The target was a flavodoxin-like domain-containing protein from Actinomycetota.

Target sequence: MRTLVVYESMFGSTRLVAEAIARGAADAGEAQALPVARADAEDLTGYDLVVVGGPTHLHGMSRPSSRRGAEQTAAKPGADETLEPGATETGVREWLSTLPSVHGRAAAFDTRRHAPALLTGRASNGIGKGLRHRGYDLVAESESFLVDKKSCLEPGEEARAEQWGRALAGTR

Starting minibinder: DDDDDDDDDYKELEKQRLKFMKKNGLKPFIKLAKDVFIDFLESPGYVYGDERELFYKDILDFLKKYKDEFENQ

Predicted starting complex, target first:
């Protein structure tokens, strides 16, 4: 089993989730997590499972304007948040639109605040739709991992992400 | 055409909100939206600038469209 986890992250929490998913999936073989900027160079046909995730911005996947908003927050005096390298560049939404049509197995995840998704949305909905549009079969329901108001993972979410990755890679 | 429909997220949210309101009524929906909005005001990090304004407009547009249907609930 070879698993690739592709992620977009603004402040690091989505990266931690992606890395935990990869650690869990590695129990069934090989797994790695890559930021979306590095995924352009990958031949996705070499993987048995492609897992894609990103932070939830308003209603879904990030856009250039919402990425600039995250940059502005990190630049404010006294901000605790540190912007991830390349966070304001191409995101998962744009990357998905460039994928060739293929047949493969995939799963989607997001990070988001503990708030009703019917009000805020979930990035994993859009990610899942994008993957299906490119011909992937989603092997599990999409998953959300929760962050607090400072964009830090809530307690237990990293362990839950590892368990989710283990479960995904064990599915045939 | 399928690639350009940025409104898919809004259509899905509309369906979920109507389902919630049919089950629970208008007042619980307004309370839920207000609680989320207050949380956004008190959160310096995750929701930024124009996204808060877009959230307001989104909720107000939804209520303007449907509130009369559910006002007695």
């Amino acid at each position: 089993m070879r698993t690739l986890v592709v992620y977009e992250s603004m402040f690091g929490s989505t990266r931690l989730v992606a890395e935990a998913i990869a650690r869990g999936a590695a129990d069934a073989g090989e797994a790695q997590a890559l930021p979306v900027a590095r995924a352009d160079a990958e031949d996705l046909t070499g993987y048995d499972l492609v897992v894609v995730g990103g932070p939830t911005h308003l209603h879904g996947m990030s856009r250039p304007s919402s990425r600039r908003g995250a940059e502005q927050t990190a630049a404010k005096p006294g901000a605790d948040e540190t912007l991830e390298p390349g966070a304001t560049e191409t995101g998962v939404r744009e990357w998905l639109s460039t994928l060739p049509s293929v047949h493969g197995r995939a799963a989607a995840f997001d990070t988001r605040r503990h708030a009703p998704a019917l009000l805020t949305g979930r990035a994993s909905n859009g990610i899942g739709k994008g993957l299906r549009h490119r011909g992937y079969d989603l092997v599990a329901e999409s998953e959300s991992f929760l962050v607090d108001k400072k964009s830090c993972l809530e307690p237990g979410e990293e362990a839950r992400a590892e368990q989710w990755g283990r479960a995904l890679a064990g599915t045939r | 055409d399928d690639d350009d429909d940025d409104d898919d997220d809004y259509k899905e949210l509309e369906k979920q909100r109507l389902k919630f309101m049919k089950k629970n009524g208008l007042k619980p929906f307004i309370k839920l939206a207000k609680d989320v909005f207050i949380d956004f005001l008190e959160s310096p990090g995750y929701v930024y600038g124009d996204e808060r304004e877009l959230f307001y407009k989104d909720i107000l547009d939804f209520l303007k469209k449907y509130k009369d249907e559910f006002e007695n609930q």

All structures and binding outcomes here are computed predictions, untested by experiment.

The first step made two substitutions in the binder, Q16->Y and D58->H. Q16, in helix 1, grazed the target's A117 and L118, while D58, in helix 3, hydrogen-bonded to its H59. Predicted affinity held about level, and the starting design remained the running best. Histidine kept the hydrogen bond and tyrosine stayed peripheral, which may explain the tie.

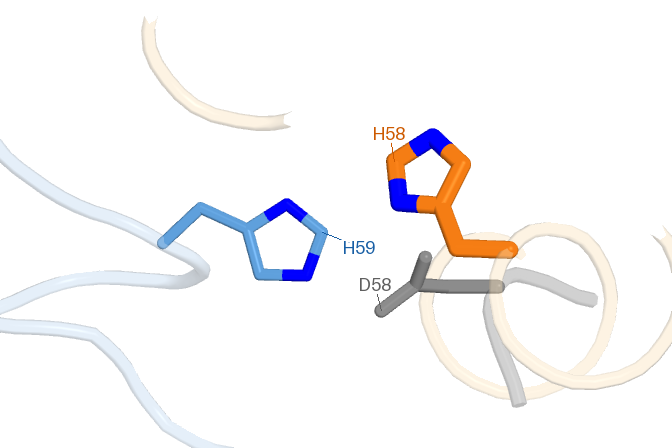
D58->H beside target H59, with the old side chain in gray, the new one in orange and the target in blue. Only one of the repeated predictions is pictured each time, with dashes for its possible hydrogen bonds; a bond that most other predictions lack is treated as absent in the text.

Step two tried D58->I alone, replacing the same partner of target H59. The design was predicted to bind better and became the running best. Isoleucine lay against H59 without a hydrogen bond, suggesting that nonpolar contact with this ring could serve better than a charged partner.

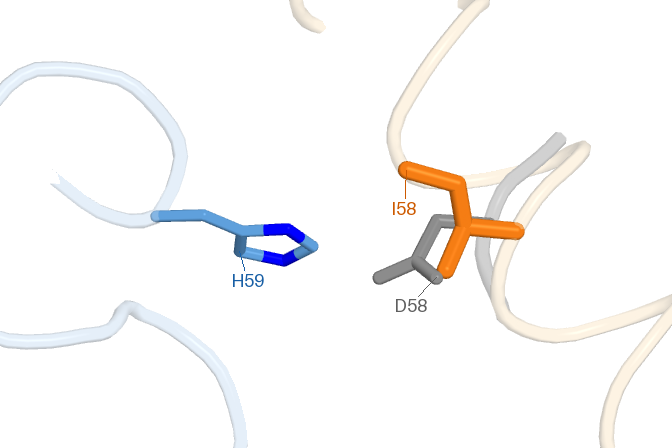
D58->I next to target H59.

Next came V36->D and S43->Q. V36, in helix 2, rested on the target's P116 and L119, and the loop residue S43 brushed its R113 and K149. Predicted affinity fell, so neither was kept. Glutamine reached target K149, but aspartate lost P116, and the binder's F29 and A33 came off L119. A charge may have been unwelcome on this nonpolar patch.

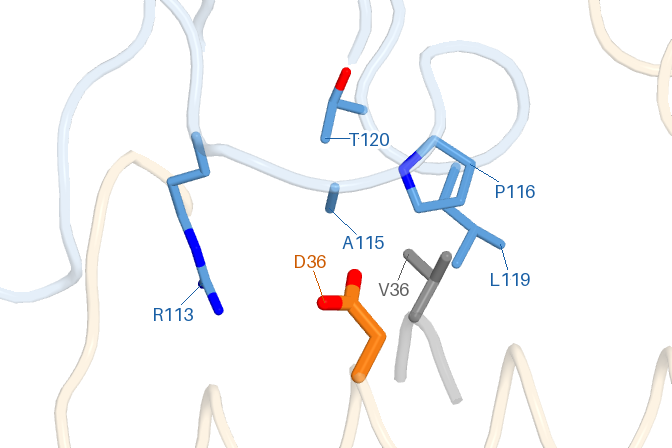
V36->D among target R113, P116, L119 and T120.

Step four combined L32->W with E51->Y. L32, in helix 2, touched target P116 and L119, while E51, in helix 3, lay against target L58 and hydrogen-bonded to its backbone. The pair scored far below the running best. The binder could no longer be placed reliably; crowding by either large ring was possible, but there were no contacts to confirm it.

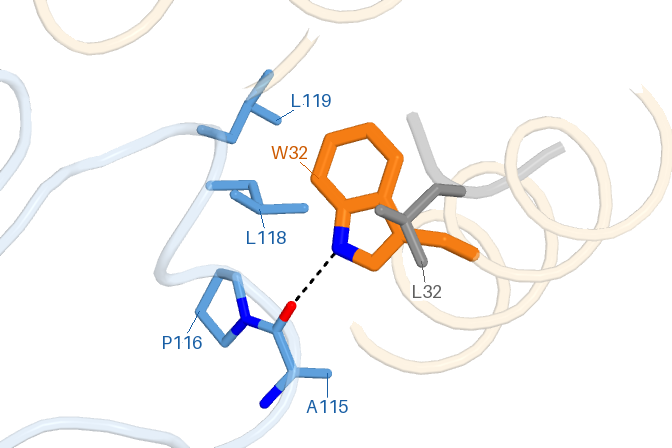
L32->W near target P116, L118 and L119.

In step five, D5->A changed a helix 1 residue with no lasting target contact, and L54->M changed a helix 3 residue that leaned on target L58. Predicted binding was essentially unchanged, and the running best stood. Methionine met the same leucine, apparently trading one greasy contact for another.

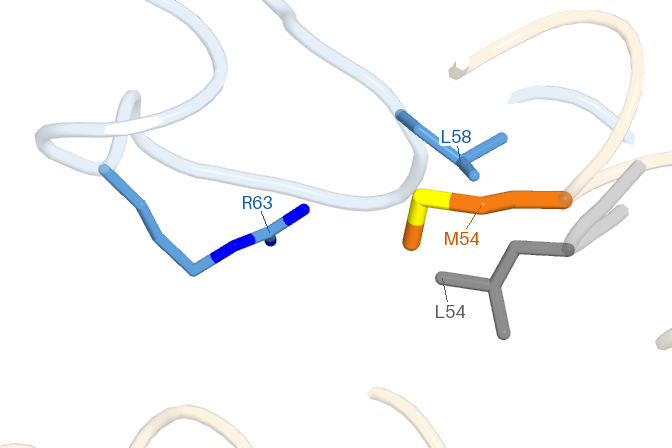
L54->M with target L58 and R63.

Step six placed D9->H and L13->I in helix 1. D9 had no regular partner, whereas L13 nestled against the target's H59, L118 and G121. Predicted affinity decreased. Histidine made only glancing contacts, and isoleucine retained just L118. Branching closer to the backbone may have cost it leucine's reach, though the two substitutions were not separated.

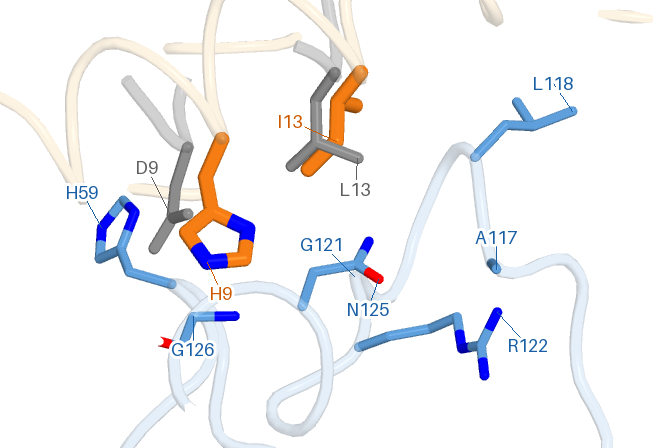
L13->I and D9->H, with target residues including H59, L118, G121 and N125.

R17->I followed on its own. This helix 1 arginine hydrogen-bonded to target H59 and to the backbone of L118 and L119, while lying against both leucines. The variant was predicted to bind far worse, and no dependable bound arrangement emerged. An isoleucine side chain cannot make those hydrogen bonds, so an anchor had probably been removed.

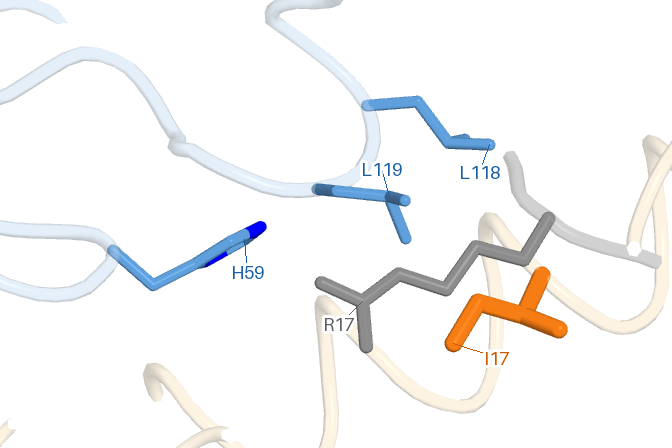
R17->I beside target H59, L118 and L119.

Step eight paired L32->A with P44->T. L32 sat on target P116 and L119, and P44, in the loop after helix 2, skimmed target T73 and K149. Predicted affinity rose, and both substitutions were carried forward. Alanine hardly reached L119, but T44 hydrogen-bonded to the target's E81 and K149 backbone, including a backbone-to-backbone bond. Nearby, the binder's Y46 gained a hydrogen bond to target T111. Threonine offers a hydroxyl and a backbone NH that proline lacks, a plausible source of the gain, although alanine may have contributed.

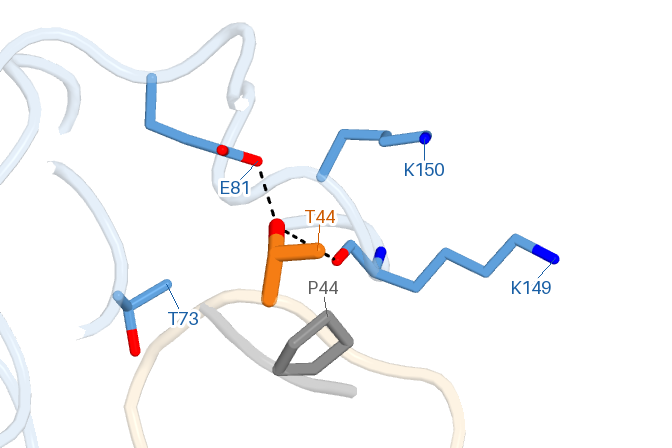
P44->T among target T73, E81, K149 and K150.

Step nine brought D7->S and V36->T. D7, in helix 1, had no persistent target contact, and V36 now rested on target L119. The result scored above the running best and replaced it. S7 stayed free, T36 kept L119, and the binder's Y48 exchanged target T73 for S66. Threonine preserves valine's branched shape without aspartate's charge, which may be why it fitted, but the contacts did not explain the gain.

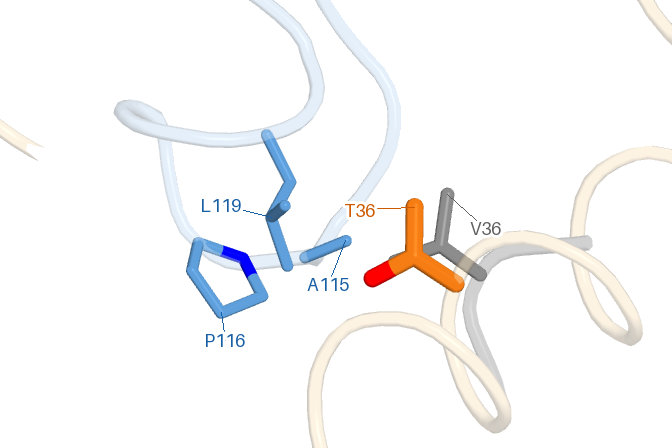
V36->T near target A115, P116 and L119.

D9->E and I38->K came next. D9 lightly touched target N125 and G126, while I38, in helix 2, had no steady partner on the target. This version was predicted to bind worse. Glutamate only brushed the surface and lysine made no lasting contact, leaving the cause unclear.

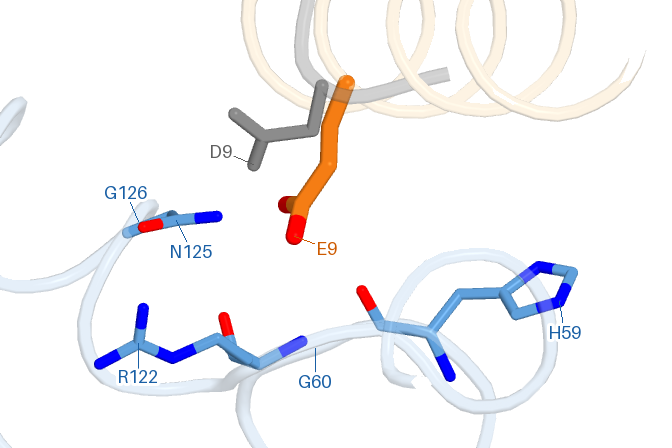
D9->E with target H59, G60, N125 and G126.

Step eleven tested V47->A, at a loop position without stable target contact, and L54->K, at a position against target L58. Predicted affinity fell. Lysine still touched L58, but the binder's Y46 lost target P55, S151 and its hydrogen bond to T111. Either a charge beside the leucine or a less well supported loop could have been responsible.

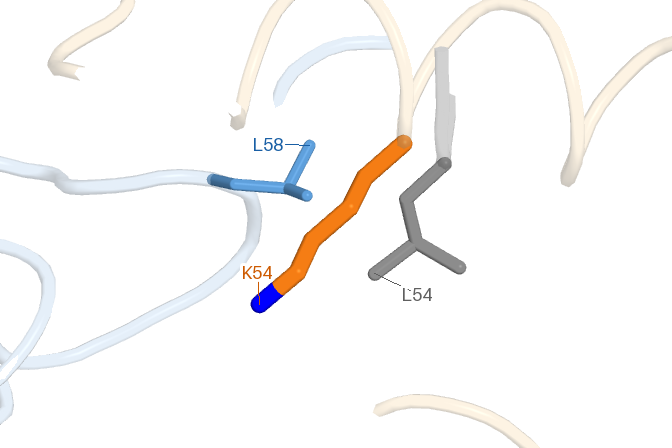
L54->K against target L58.

Step twelve recombined D9->E and V47->A, replacing one residue that grazed target N125 and G126 and another with no firm contact. The combination scored far below the running best. Neither new side chain took hold, while the binder's S43 and Y46 lost their hydrogen bonds to target R113 and T111, respectively. Y46 had slipped in both designs containing A47, hinting that valine helped shape the loop.

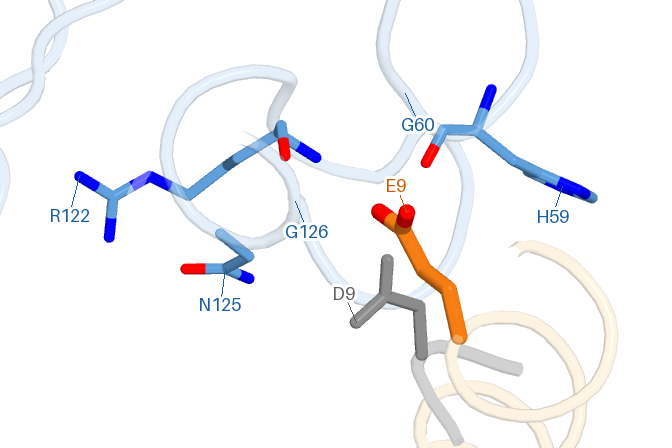
D9->E near target H59, R122, N125 and G126.

Then came T36->Y and Y48->Q. T36 touched target L119, and the loop residue Y48 spread across target F11, H57, S66, G69 and A70. Predicted affinity decreased sharply, and the binder's position became uncertain. Removing a broad aromatic contact, forcing a ring into a small site, or both might account for this.

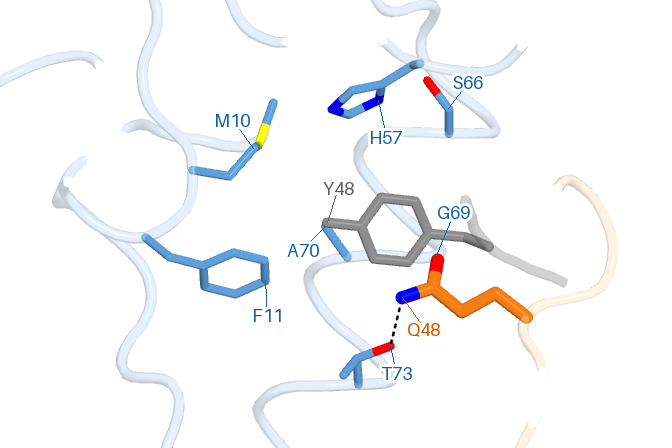
Y48->Q among target F11, H57, S66, G69 and A70.

Step fourteen joined D9->E to G45->P. D9 skimmed target N125 and G126, and G45, in the loop, skimmed target F11, K149 and S151. The pair was predicted to destabilize the complex severely. E9 formed a salt bridge with target R93, and proline met target F11, T73 and E81. However, the binder's T44 lost a hydrogen bond to the target's K149 backbone, and Y46 lost its bond to T111. Proline's rigidity may have distorted the loop, though E9 could have shared the blame.

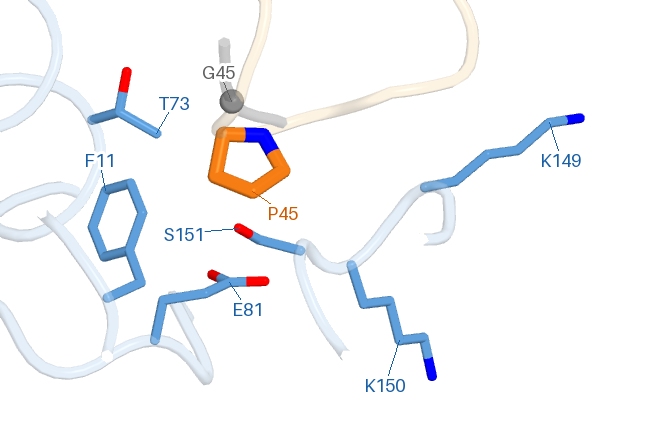
G45->P with target F11, T73, E81 and K149.

Step fifteen made only Y46->P. The tyrosine contacted target P55, T111, R112, V147 and S151, with a hydrogen bond to T111. This design scored below the running best. Proline settled against target T56, H57 and R113 instead, apparently a poor exchange for a long aromatic side chain with a hydroxyl.

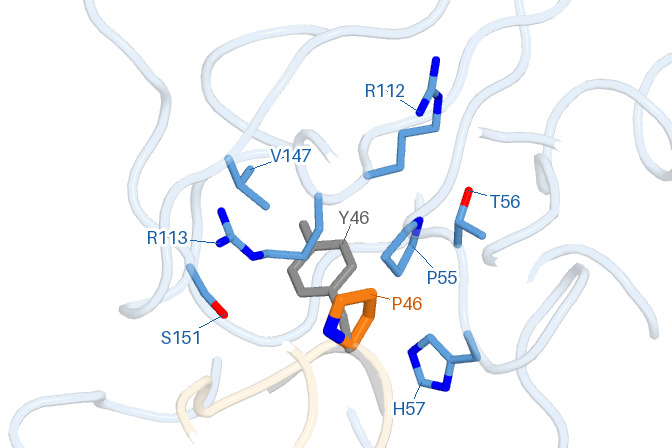
Y46->P amid target P55, T56, H57, R112, R113, V147 and S151.

In step sixteen, R17->M accompanied I58->L. R17 hydrogen-bonded to target H59 and the L118 backbone, and I58 lay against that same histidine. Predicted affinity fell steeply. The binder shifted, both new residues made only faint contacts, and its L13 lost target L118 and G121. As with R17->I, missing hydrogen bonds were a likely cause, but the effect of the new leucine was not isolated.

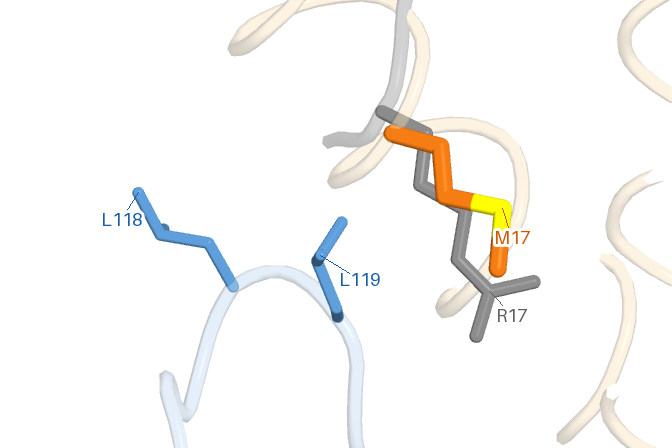
R17->M near target L118 and L119, with the old binder overlaid on the new pose.

E42->K reversed a charge in helix 2, where the glutamate formed a salt bridge with target K149. The design was predicted to bind much worse. K42 found no steady partner, and the binder's T44 lost a hydrogen bond to the K149 backbone. Repulsion between the lysines probably unsettled the adjoining loop.

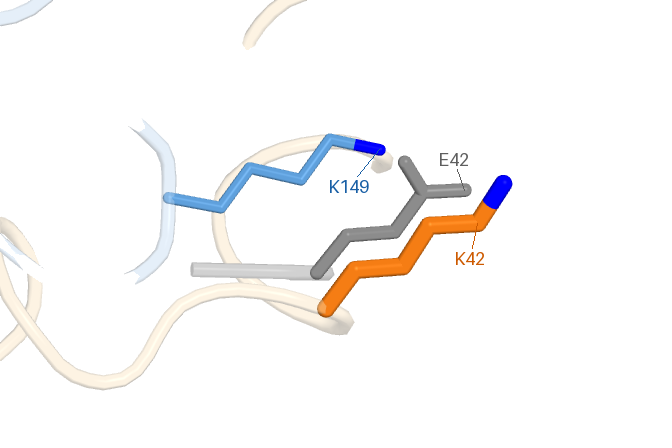
E42->K beside target K149.

Step eighteen tried D50->S, at a helix 3 position with no sustained target contact. Predicted affinity decreased greatly. Serine did not engage the target either, yet the binder's S43 lost its hydrogen bond to target R113, and its Y48 left target F11 and S66. Aspartate may have steadied the start of helix 3 and the preceding loop, but direct contacts offered no explanation.

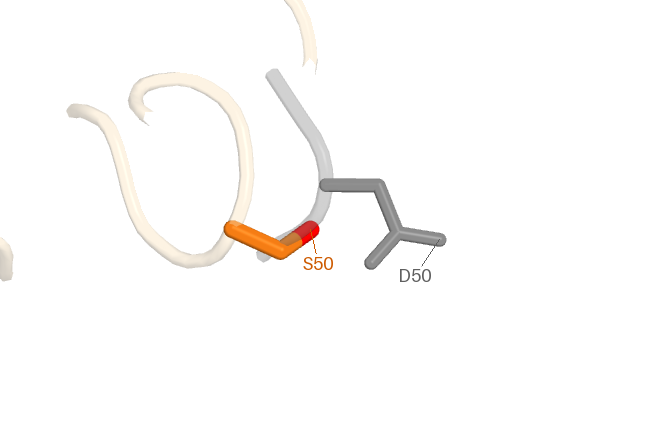
D50->S, with no target residue close enough to be drawn.

The overall best design came from step nine. It carried D7->S, L32->A, V36->T, P44->T and D58->I, and was predicted to bind far better than the starting design.

Final sequence: DDDDDDSDDYKELEKQRLKFMKKNGLKPFIKAAKDTFIDFLESTGYVYGDERELFYKIILDFLKKYKDEFENQ

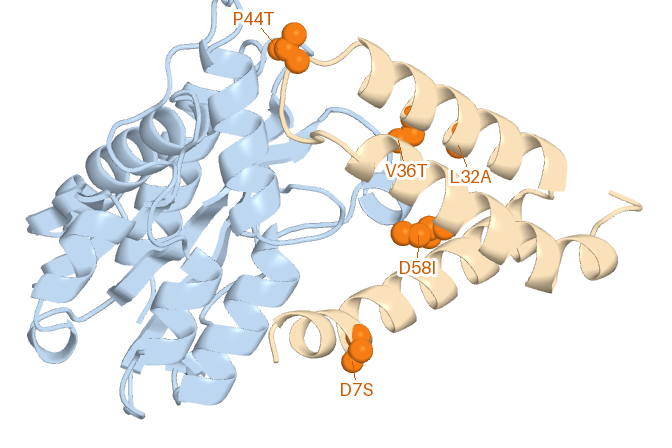
The whole final complex, with the target in pale blue, the binder in pale orange and the side chains that differ from the start as orange spheres.

The predictions favored a binder that covered the target's L58, H59, L118 and L119 with largely nonpolar side chains, among them L13, F20, F29, F55 and I58, while R17 supplied hydrogen bonds. Binder position 54 accepted leucine or methionine. Small, uncharged residues suited positions 32 and 36; designs with large rings there, or aspartate at 36, scored lower, though each carried a second substitution.

Around the binder's loop, the predictions favored an acid at 42 facing target K149, a hydrogen-bonding threonine at 44, and tyrosines at 46 and 48 to reach the target surfaces around T111 and F11. They argued against a nonpolar residue at 17, a positive charge at 42 and proline at 44 through 46. They also favored keeping G45, V47 and D50, which made little contact themselves but may have held their neighbors in place, with the clearest evidence for D50.